Client: How does an antibody grip a surface where charged lysines lie among aromatic rings and small polar residues? My target is a bacterial Nif11 domain-containing protein.

The target sequence: MSMKISGLDNLSKKLNKIKKSAEKIHGNHSVPITEFFNNEFMCKYSKFKSFGEFADKSGFDFSDIESINDAELDAFICKKTSFSSWEEMKSAAAKDWALKQLEF

The starting Fv, heavy chain (HC) and light chain (LC), each numbered sequentially: VH: EVKLEESGGGLVQPGGSMKLSCATSGFSPNIPYVDWVRQSPEKGLEWVAEIFIGTDTTATYYAESVKGRFTISRDDSKRRVYLQMNTLRAEDTGIYYCTGSPKNSTANKYWGQGTLVTVSA VL: DVVMTQTPLSLPVSLGNQASISCRSSQSLPPGNGDKHLHWYLQKPGQSPKLLIYKISNRASGVPDRFSGSGSGTDFTLKISRVEAEDLGVYFCSQGFTYDPTFGSGTKLEIK

Backbone model:
């Protein structure tokens, strides 16, 4: 359930492809990671004002999420957000994003 | 067994510097966070700084009251965490504890015995 | 910052009686896994604090079952069903909502 700069929706495809999404905001299949982890979401579930600040303060390279050690990422998420794991955080962001798509 | 032992406290003049050390033993990837917490009669328990040590990453965090003056660091080869304190003020006086947090908790599970820092002319 | 307000500041109690300590946060814990942010510590005289209760209601290892925690939103309670001499000391609540944790001012439990 994660999409990045690199291309997706449902959800599925691309979701792990969320990483290329910045270049495709205008309606292709990719969804930017910052559209899921927008400023409202970050402020609600952490003290970071944006995903960029969150990523910078973590020291992890979120442009290469699959290379991040899962246990260390989960520890960071548990300590610095309301979530217990990266998966939980992604699920919450996807839910908020999906609900927002239903609002006009 | 996880053990923490602070050292380096003492008397220092305002504006001076001091470096605290925390010997960490029994730490493993299961305890990636080390925090400094201080205690004074005036302010009670006050979080000061935190360090996260990952395989390829290090991240540090500071209370607003100490930002720019204090630096937390770690030397894994010596199994120590340090708190460099510069531009010390009277309100920095207190007992400084080194604490450890497990990867699945925001709680300070492990505490050292503390080292006293007194900032006085 | 989240301010943690404890009441009472001093709690004299007879051994064997129940004690109840309140902790109130200045803002609600966030939805989801918010209970992971509220913890209780006991500091006995001359010692460093020790974790007593984590995540609102979970006893740390070695903590007797006469200790219990509860609460939600902004209001949290620590109860000791039958106070023993070893329970005397200062109790602190804390929140770790973000990486900026804050602690309550403490409640001193003492013999009446």

Consultant: Lysine offers both a charge to pair and a hydrocarbon stem to cover. At the start, HC Glu50 forms salt bridges with the target's Lys79 and Lys80, HC Tyr33 lies against Lys79, and HC Phe52 meets the target's Phe60 and Glu72. The LC loops reach toward target residues Tyr45 to Phe48, and Ser82. All structures and binding effects here are computed, with no binder made or tested. Each mutant is compared with the template, the best design so far.

Client: What happens with HC E50N and LC G96A?

Consultant: The calculation disfavors this mutant, so the template stays. HC Glu50 pairs with both target lysines, while LC Gly96 only grazes Lys79. The mutant has no reliable docking arrangement, leaving its contacts unknown. Neutral asparagine cannot form salt bridges, a plausible cause, although the alanine may contribute.

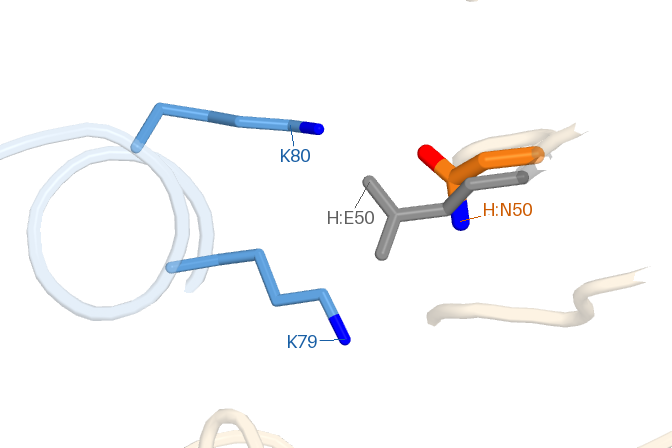
HC E50N near target Lys79 and Lys80, with the old side chain gray, the new one orange and target residues blue. In every panel, a dashed line is a polar contact in that particular model; the text goes by what most predictions agree on, which may be fewer bonds.

Client: And LC H37F?

Consultant: It is predicted to bind more tightly and becomes the template. Histidine only brushes the target's Thr81 and Ser82, whereas phenylalanine rests against both. A larger, less polar ring probably fills this space better. Elsewhere, LC Pro31 gains contact with target Lys44, and LC Tyr99 leaves target Lys80.

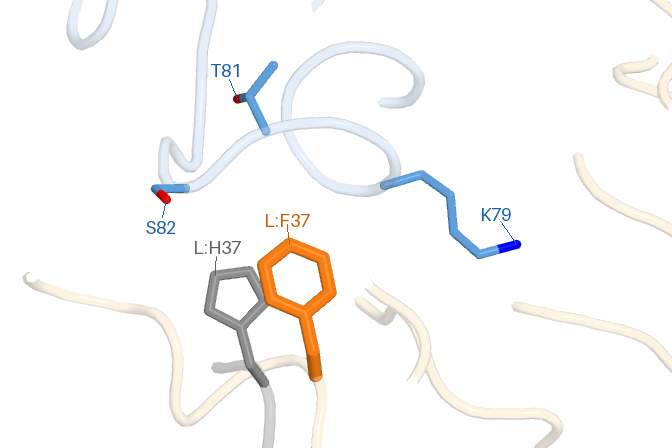
LC H37F beside target Lys79, Thr81 and Ser82.

Client: How about LC P31H with LC F97H?

Consultant: The modelled interaction gets weaker, and neither mutation is kept. Pro31 sits against the target's Lys44, and Phe97 against its Ser46 and Lys47, but both histidines make only glancing contact. LC Lys36 also loses target Cys78. A new salt bridge from LC Asp100 to Lys47 and other added contacts apparently do not make up for the lost nonpolar packing.

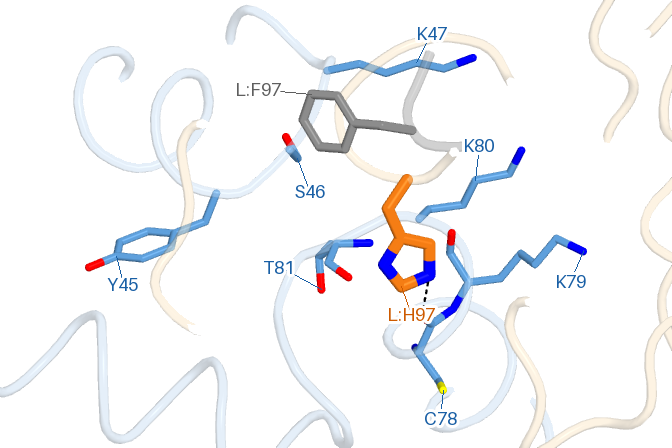
LC F97H with target residues including Ser46, Lys47 and Thr81.

Client: What do HC F52L and LC Y99F do?

Consultant: They are predicted to destabilize the complex greatly, so the template stands. HC Phe52 normally leans on the target's Phe60 and Glu72, and LC Tyr99 on its Phe48 and Lys57. The mutant cannot be placed with confidence. Losing a flat ring at HC 52 or a hydroxyl at LC 99 could matter, and this pair cannot separate them.

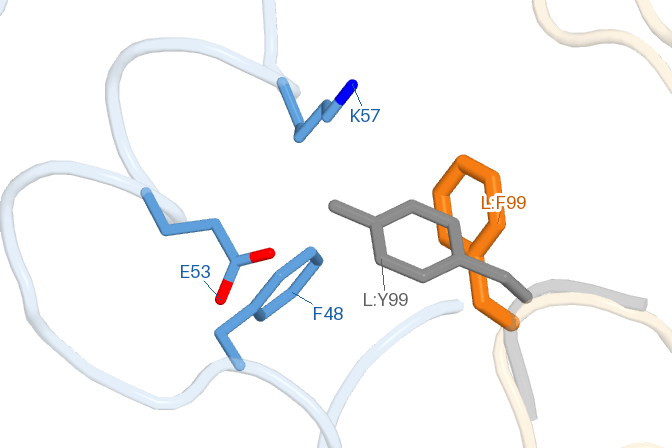
LC Y99F, laid onto the template's pose, near target Phe48, Glu53 and Lys57.

Client: Suppose we make HC P32Y and HC T57S?

Consultant: That mutant is superior by the score, and both mutations enter the template. Proline scarcely reaches the target's Ala75, while tyrosine spreads over Ala71, Glu72 and Ala75. Small alanines leave a helix face on which a ring can lie. Ser57 keeps threonine's contacts with target Gly59 and Phe60 and adds a hydrogen bond to the backbone of target Ser58. Either mutation could supply the gain.

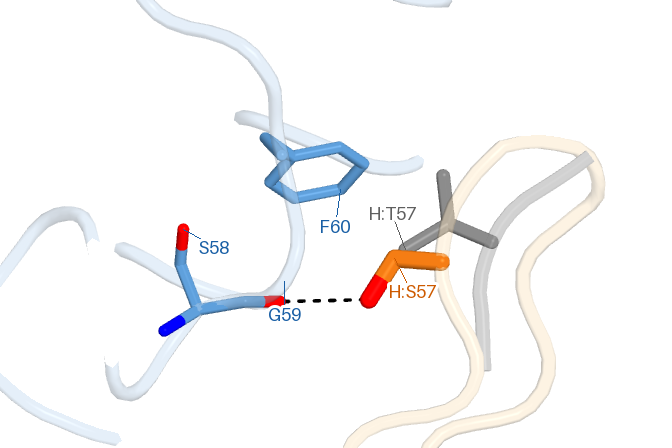
HC T57S beside target Ser58, Gly59 and Phe60.

Client: What about HC E50M and HC N104S?

Consultant: Predicted binding is far weaker, and both are dropped. Glu50 bridges the target's Lys79 and Lys80, whereas Asn104 hardly meets its Cys78. No dependable pose emerges for the mutant. Polar asparagine and nonpolar methionine at HC 50 both remove the charge, which suggests that it matters, though each comes with a second mutation.

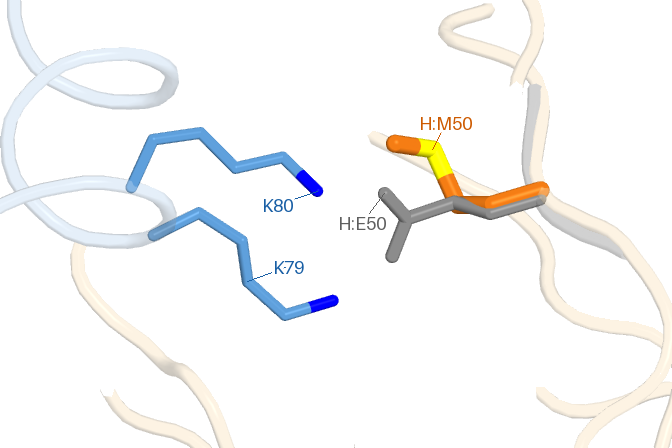
HC E50M, laid onto the template's pose, near target Lys79 and Lys80.

Client: How do HC K103A and LC Y99E fare?

Consultant: The modelled interaction is about unchanged, so we keep the template. Alanine gives up most of Lys103's contact with the target's Ala71 and Ala75. Glu99 replaces a faint touch on target Phe48 with a salt bridge to target Lys57, but also approaches the like charge of target Glu53. HC Ser101 gains a hydrogen bond to Lys79. These gains and losses may cancel.

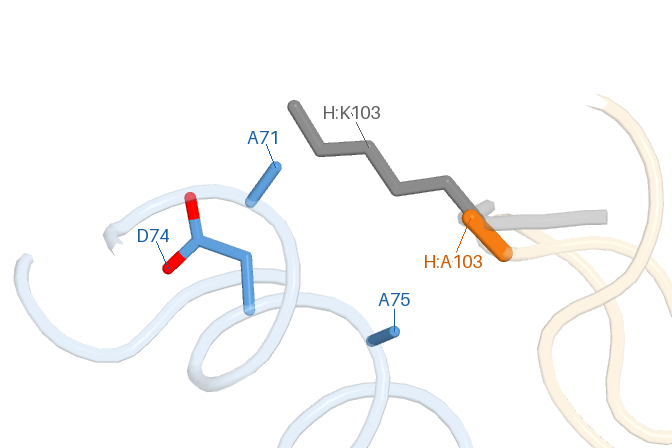
HC K103A near target Ala71, Asp74 and Ala75.

Client: And HC Y33L with LC P30Y?

Consultant: The calculation strongly disfavors them, and neither carries forward. Leu33 still meets the target's Lys79, but HC Tyr32 and HC Phe52 lose target Glu72, and HC Ser57 loses target Gly59. LC Pro30 barely reaches target Ser82, and its replacement finds no lasting partner. Tyr33 may help position its neighbors, although the LC mutation could share responsibility.

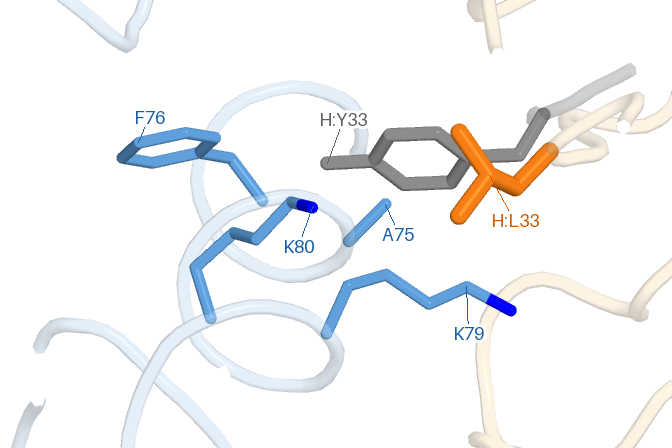
HC Y33L among target Ala75, Phe76, Lys79 and Lys80.

Client: What is the result of HC D56N and LC P31L?

Consultant: They are roughly neutral by the score, leaving the template as it is. Asn56 keeps aspartate's contact with the target's Phe60 and adds a backbone hydrogen bond to its Glu72. Neither proline nor leucine at LC 31 engages the target consistently. The charge at HC 56 therefore seems dispensable.

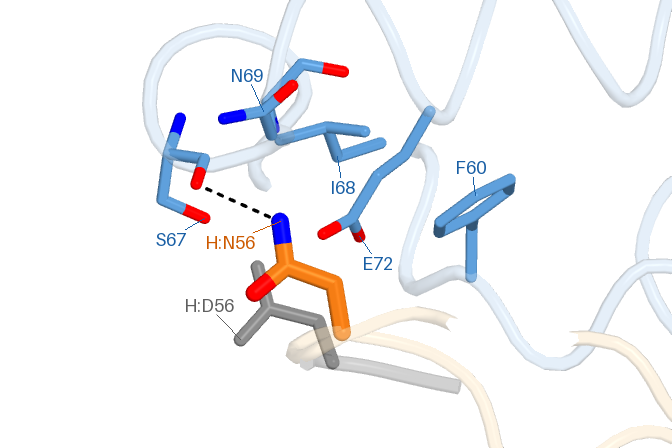
HC D56N near target Phe60, Asn69 and Glu72.

Client: What does HC F52Y do?

Consultant: It is predicted to bind much more weakly and is set aside. Phenylalanine nestles against the target's Phe60 and Glu72, but with tyrosine the pose becomes uncertain. The only addition is a hydroxyl, which may be crowded or buried without a partner. Together with the leucine mutant, this suggests a space that is particular about both shape and polarity.

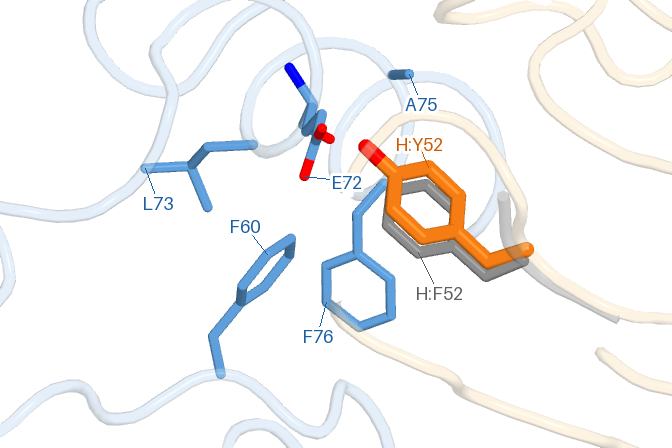
HC F52Y, laid onto the template's pose, near target Phe60, Glu72 and Phe76.

Client: How about HC Y33M and HC I53Y?

Consultant: This pair is inferior by the score, so the template holds. Methionine keeps tyrosine's contact with the target's Lys79 and adds Phe76, while HC 53 stays clear of the target before and after. HC Phe52 and HC Ser101 even gain contacts, so the contacts do not explain the decline.

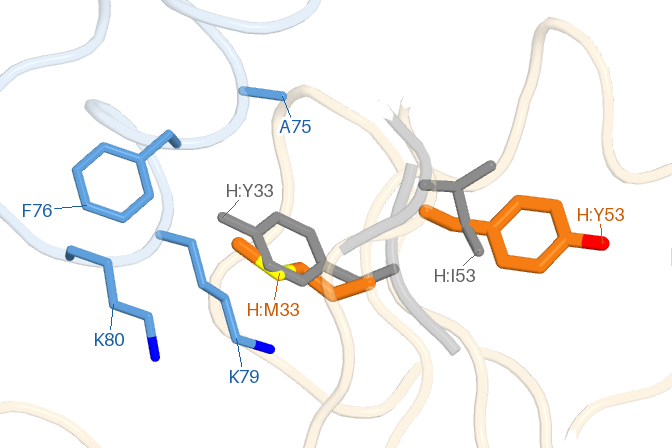
HC Y33M and HC I53Y with target Ala75, Phe76, Lys79 and Lys80.

Client: And LC G32A with LC N33L?

Consultant: These are predicted to stabilize the complex, and both join the template. Gly32 has no regular partner, and Asn33 only skims the target's Glu88. Now Ala32 touches target Tyr45, and Leu33 settles among target Tyr45, Ser46, Thr81 and Ser82. LC Phe37 also gains target Lys79. Covering this uncharged patch with hydrocarbon probably helps, though the credit cannot be divided.

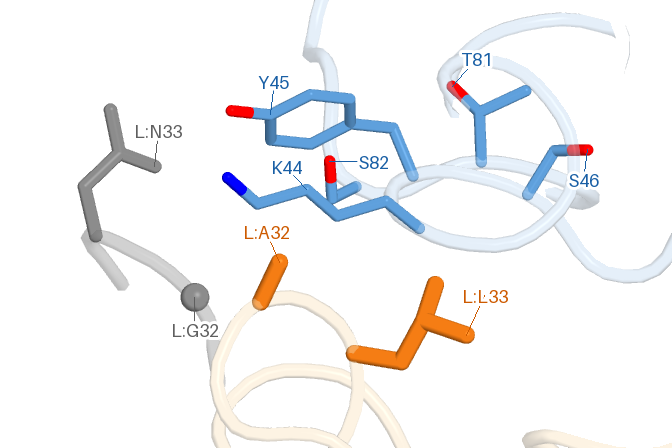
LC N33L and LC G32A near target Tyr45, Ser46, Thr81 and Ser82, with the old binder laid onto the new pose.

Client: What follows from HC S57F and HC T106D?

Consultant: The modelled interaction weakens, and we retain the template. Phe57 still meets the target's Gly59 and Phe60 but loses serine's hydrogen bond to the Ser58 backbone. Asp106 trades threonine's contact with target Cys78 for a salt bridge to target Lys47 and a backbone hydrogen bond to Lys79. Meanwhile HC Tyr32 leaves its helix face, and HC Ile31 partly takes over. That rearrangement may cost more than the new bonds return.

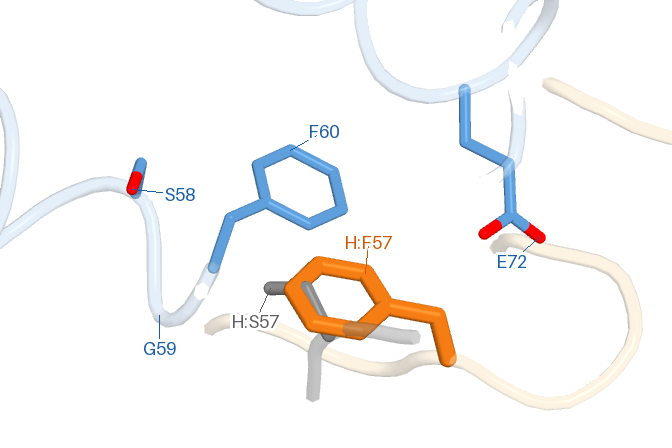
HC S57F near target Ser58, Gly59, Phe60 and Glu72.

Client: What about HC Y33I?

Consultant: It is heavily disfavored by the calculation and is not adopted. Tyrosine covers the target's Lys79 and Lys80, while isoleucine reaches only Lys79. HC Glu50 loses its salt bridge to Lys79, and HC Tyr32 loses target Ala71 and Glu72. This single mutation isolates the importance of Tyr33. Leucine and methionine also reach Lys79 in inferior mutants, so I infer that tyrosine's shape or hydroxyl provides something a merely hydrophobic chain lacks.

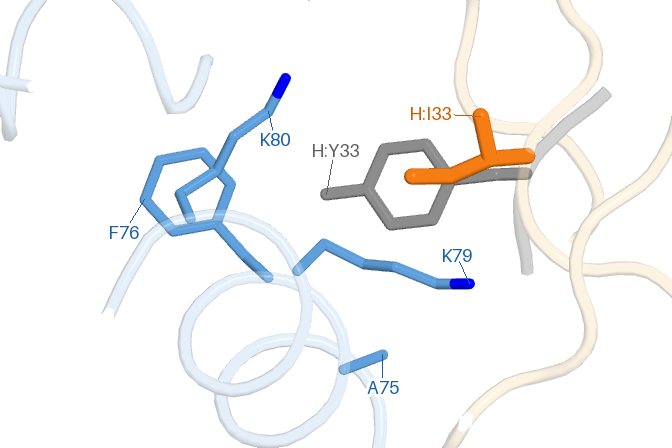
HC Y33I among target Ala75, Phe76, Lys79 and Lys80.

Client: And HC S101T with LC Y99E?

Consultant: Predicted binding stays about level, and the template is unchanged. Threonine makes fuller contact with the target's Lys79 than serine does. Glu99 keeps tyrosine's contact with target Phe48, and again pairs with Lys57 while nearing Glu53, so attraction and repulsion may offset each other. HC Tyr32 loses target Ala71, and HC Lys103 loses target Ala75.

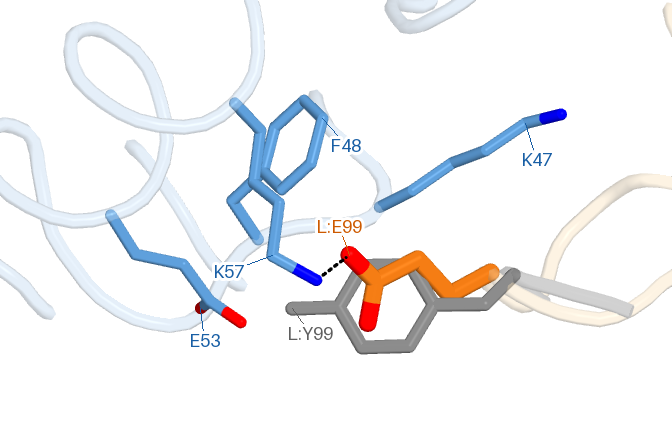
LC Y99E near target Lys47, Phe48, Glu53 and Lys57.

Client: Which design is best overall?

Consultant: The one carrying HC P32Y, HC T57S, LC G32A, LC N33L and LC H37F. It is predicted to bind far more tightly than the start, with a confidently modelled interface.

Its sequence: VH: EVKLEESGGGLVQPGGSMKLSCATSGFSPNIYYVDWVRQSPEKGLEWVAEIFIGTDSTATYYAESVKGRFTISRDDSKRRVYLQMNTLRAEDTGIYYCTGSPKNSTANKYWGQGTLVTVSA VL: DVVMTQTPLSLPVSLGNQASISCRSSQSLPPALGDKFLHWYLQKPGQSPKLLIYKISNRASGVPDRFSGSGSGTDFTLKISRVEAEDLGVYFCSQGFTYDPTFGSGTKLEIK

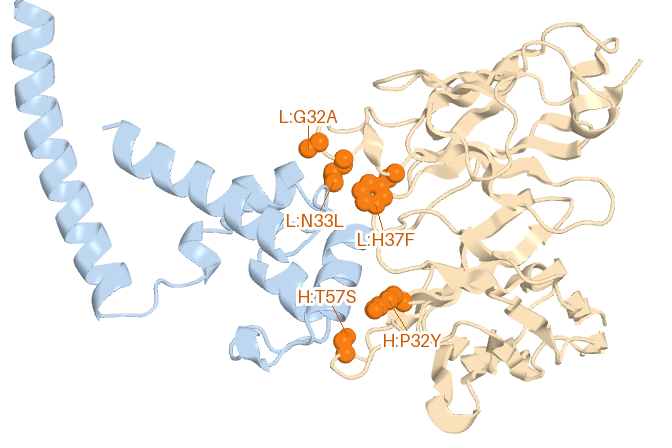
The whole final complex, with the target pale blue, the binder pale orange and side chains that differ from the start as orange spheres.

Client: So what does this target want from a binder?

Consultant: The predictions favor an acid at HC 50 to pair with the target's Lys79 and Lys80, tyrosine at HC 33 to cover them, and phenylalanine at HC 52 against its Phe60. Around that core, they favor a ring at HC 32 over target Ala71 and Ala75, together with a small hydrogen-bonding residue at HC 57. They also favor nonpolar side chains at LC 32, 33 and 37 over the patch around target Tyr45, Thr81 and Ser82. Of the retained mutations, only LC H37F is supported on its own.

The calculations argue against removing the charge at HC 50, replacing the HC 33 ring with a nonaromatic chain, or adding a hydroxyl at HC 52. None of the mutants that add a salt bridge to target Lys47 or Lys57 comes out ahead, so the predictions favor preserving the central charge pairing and extending close packing around it.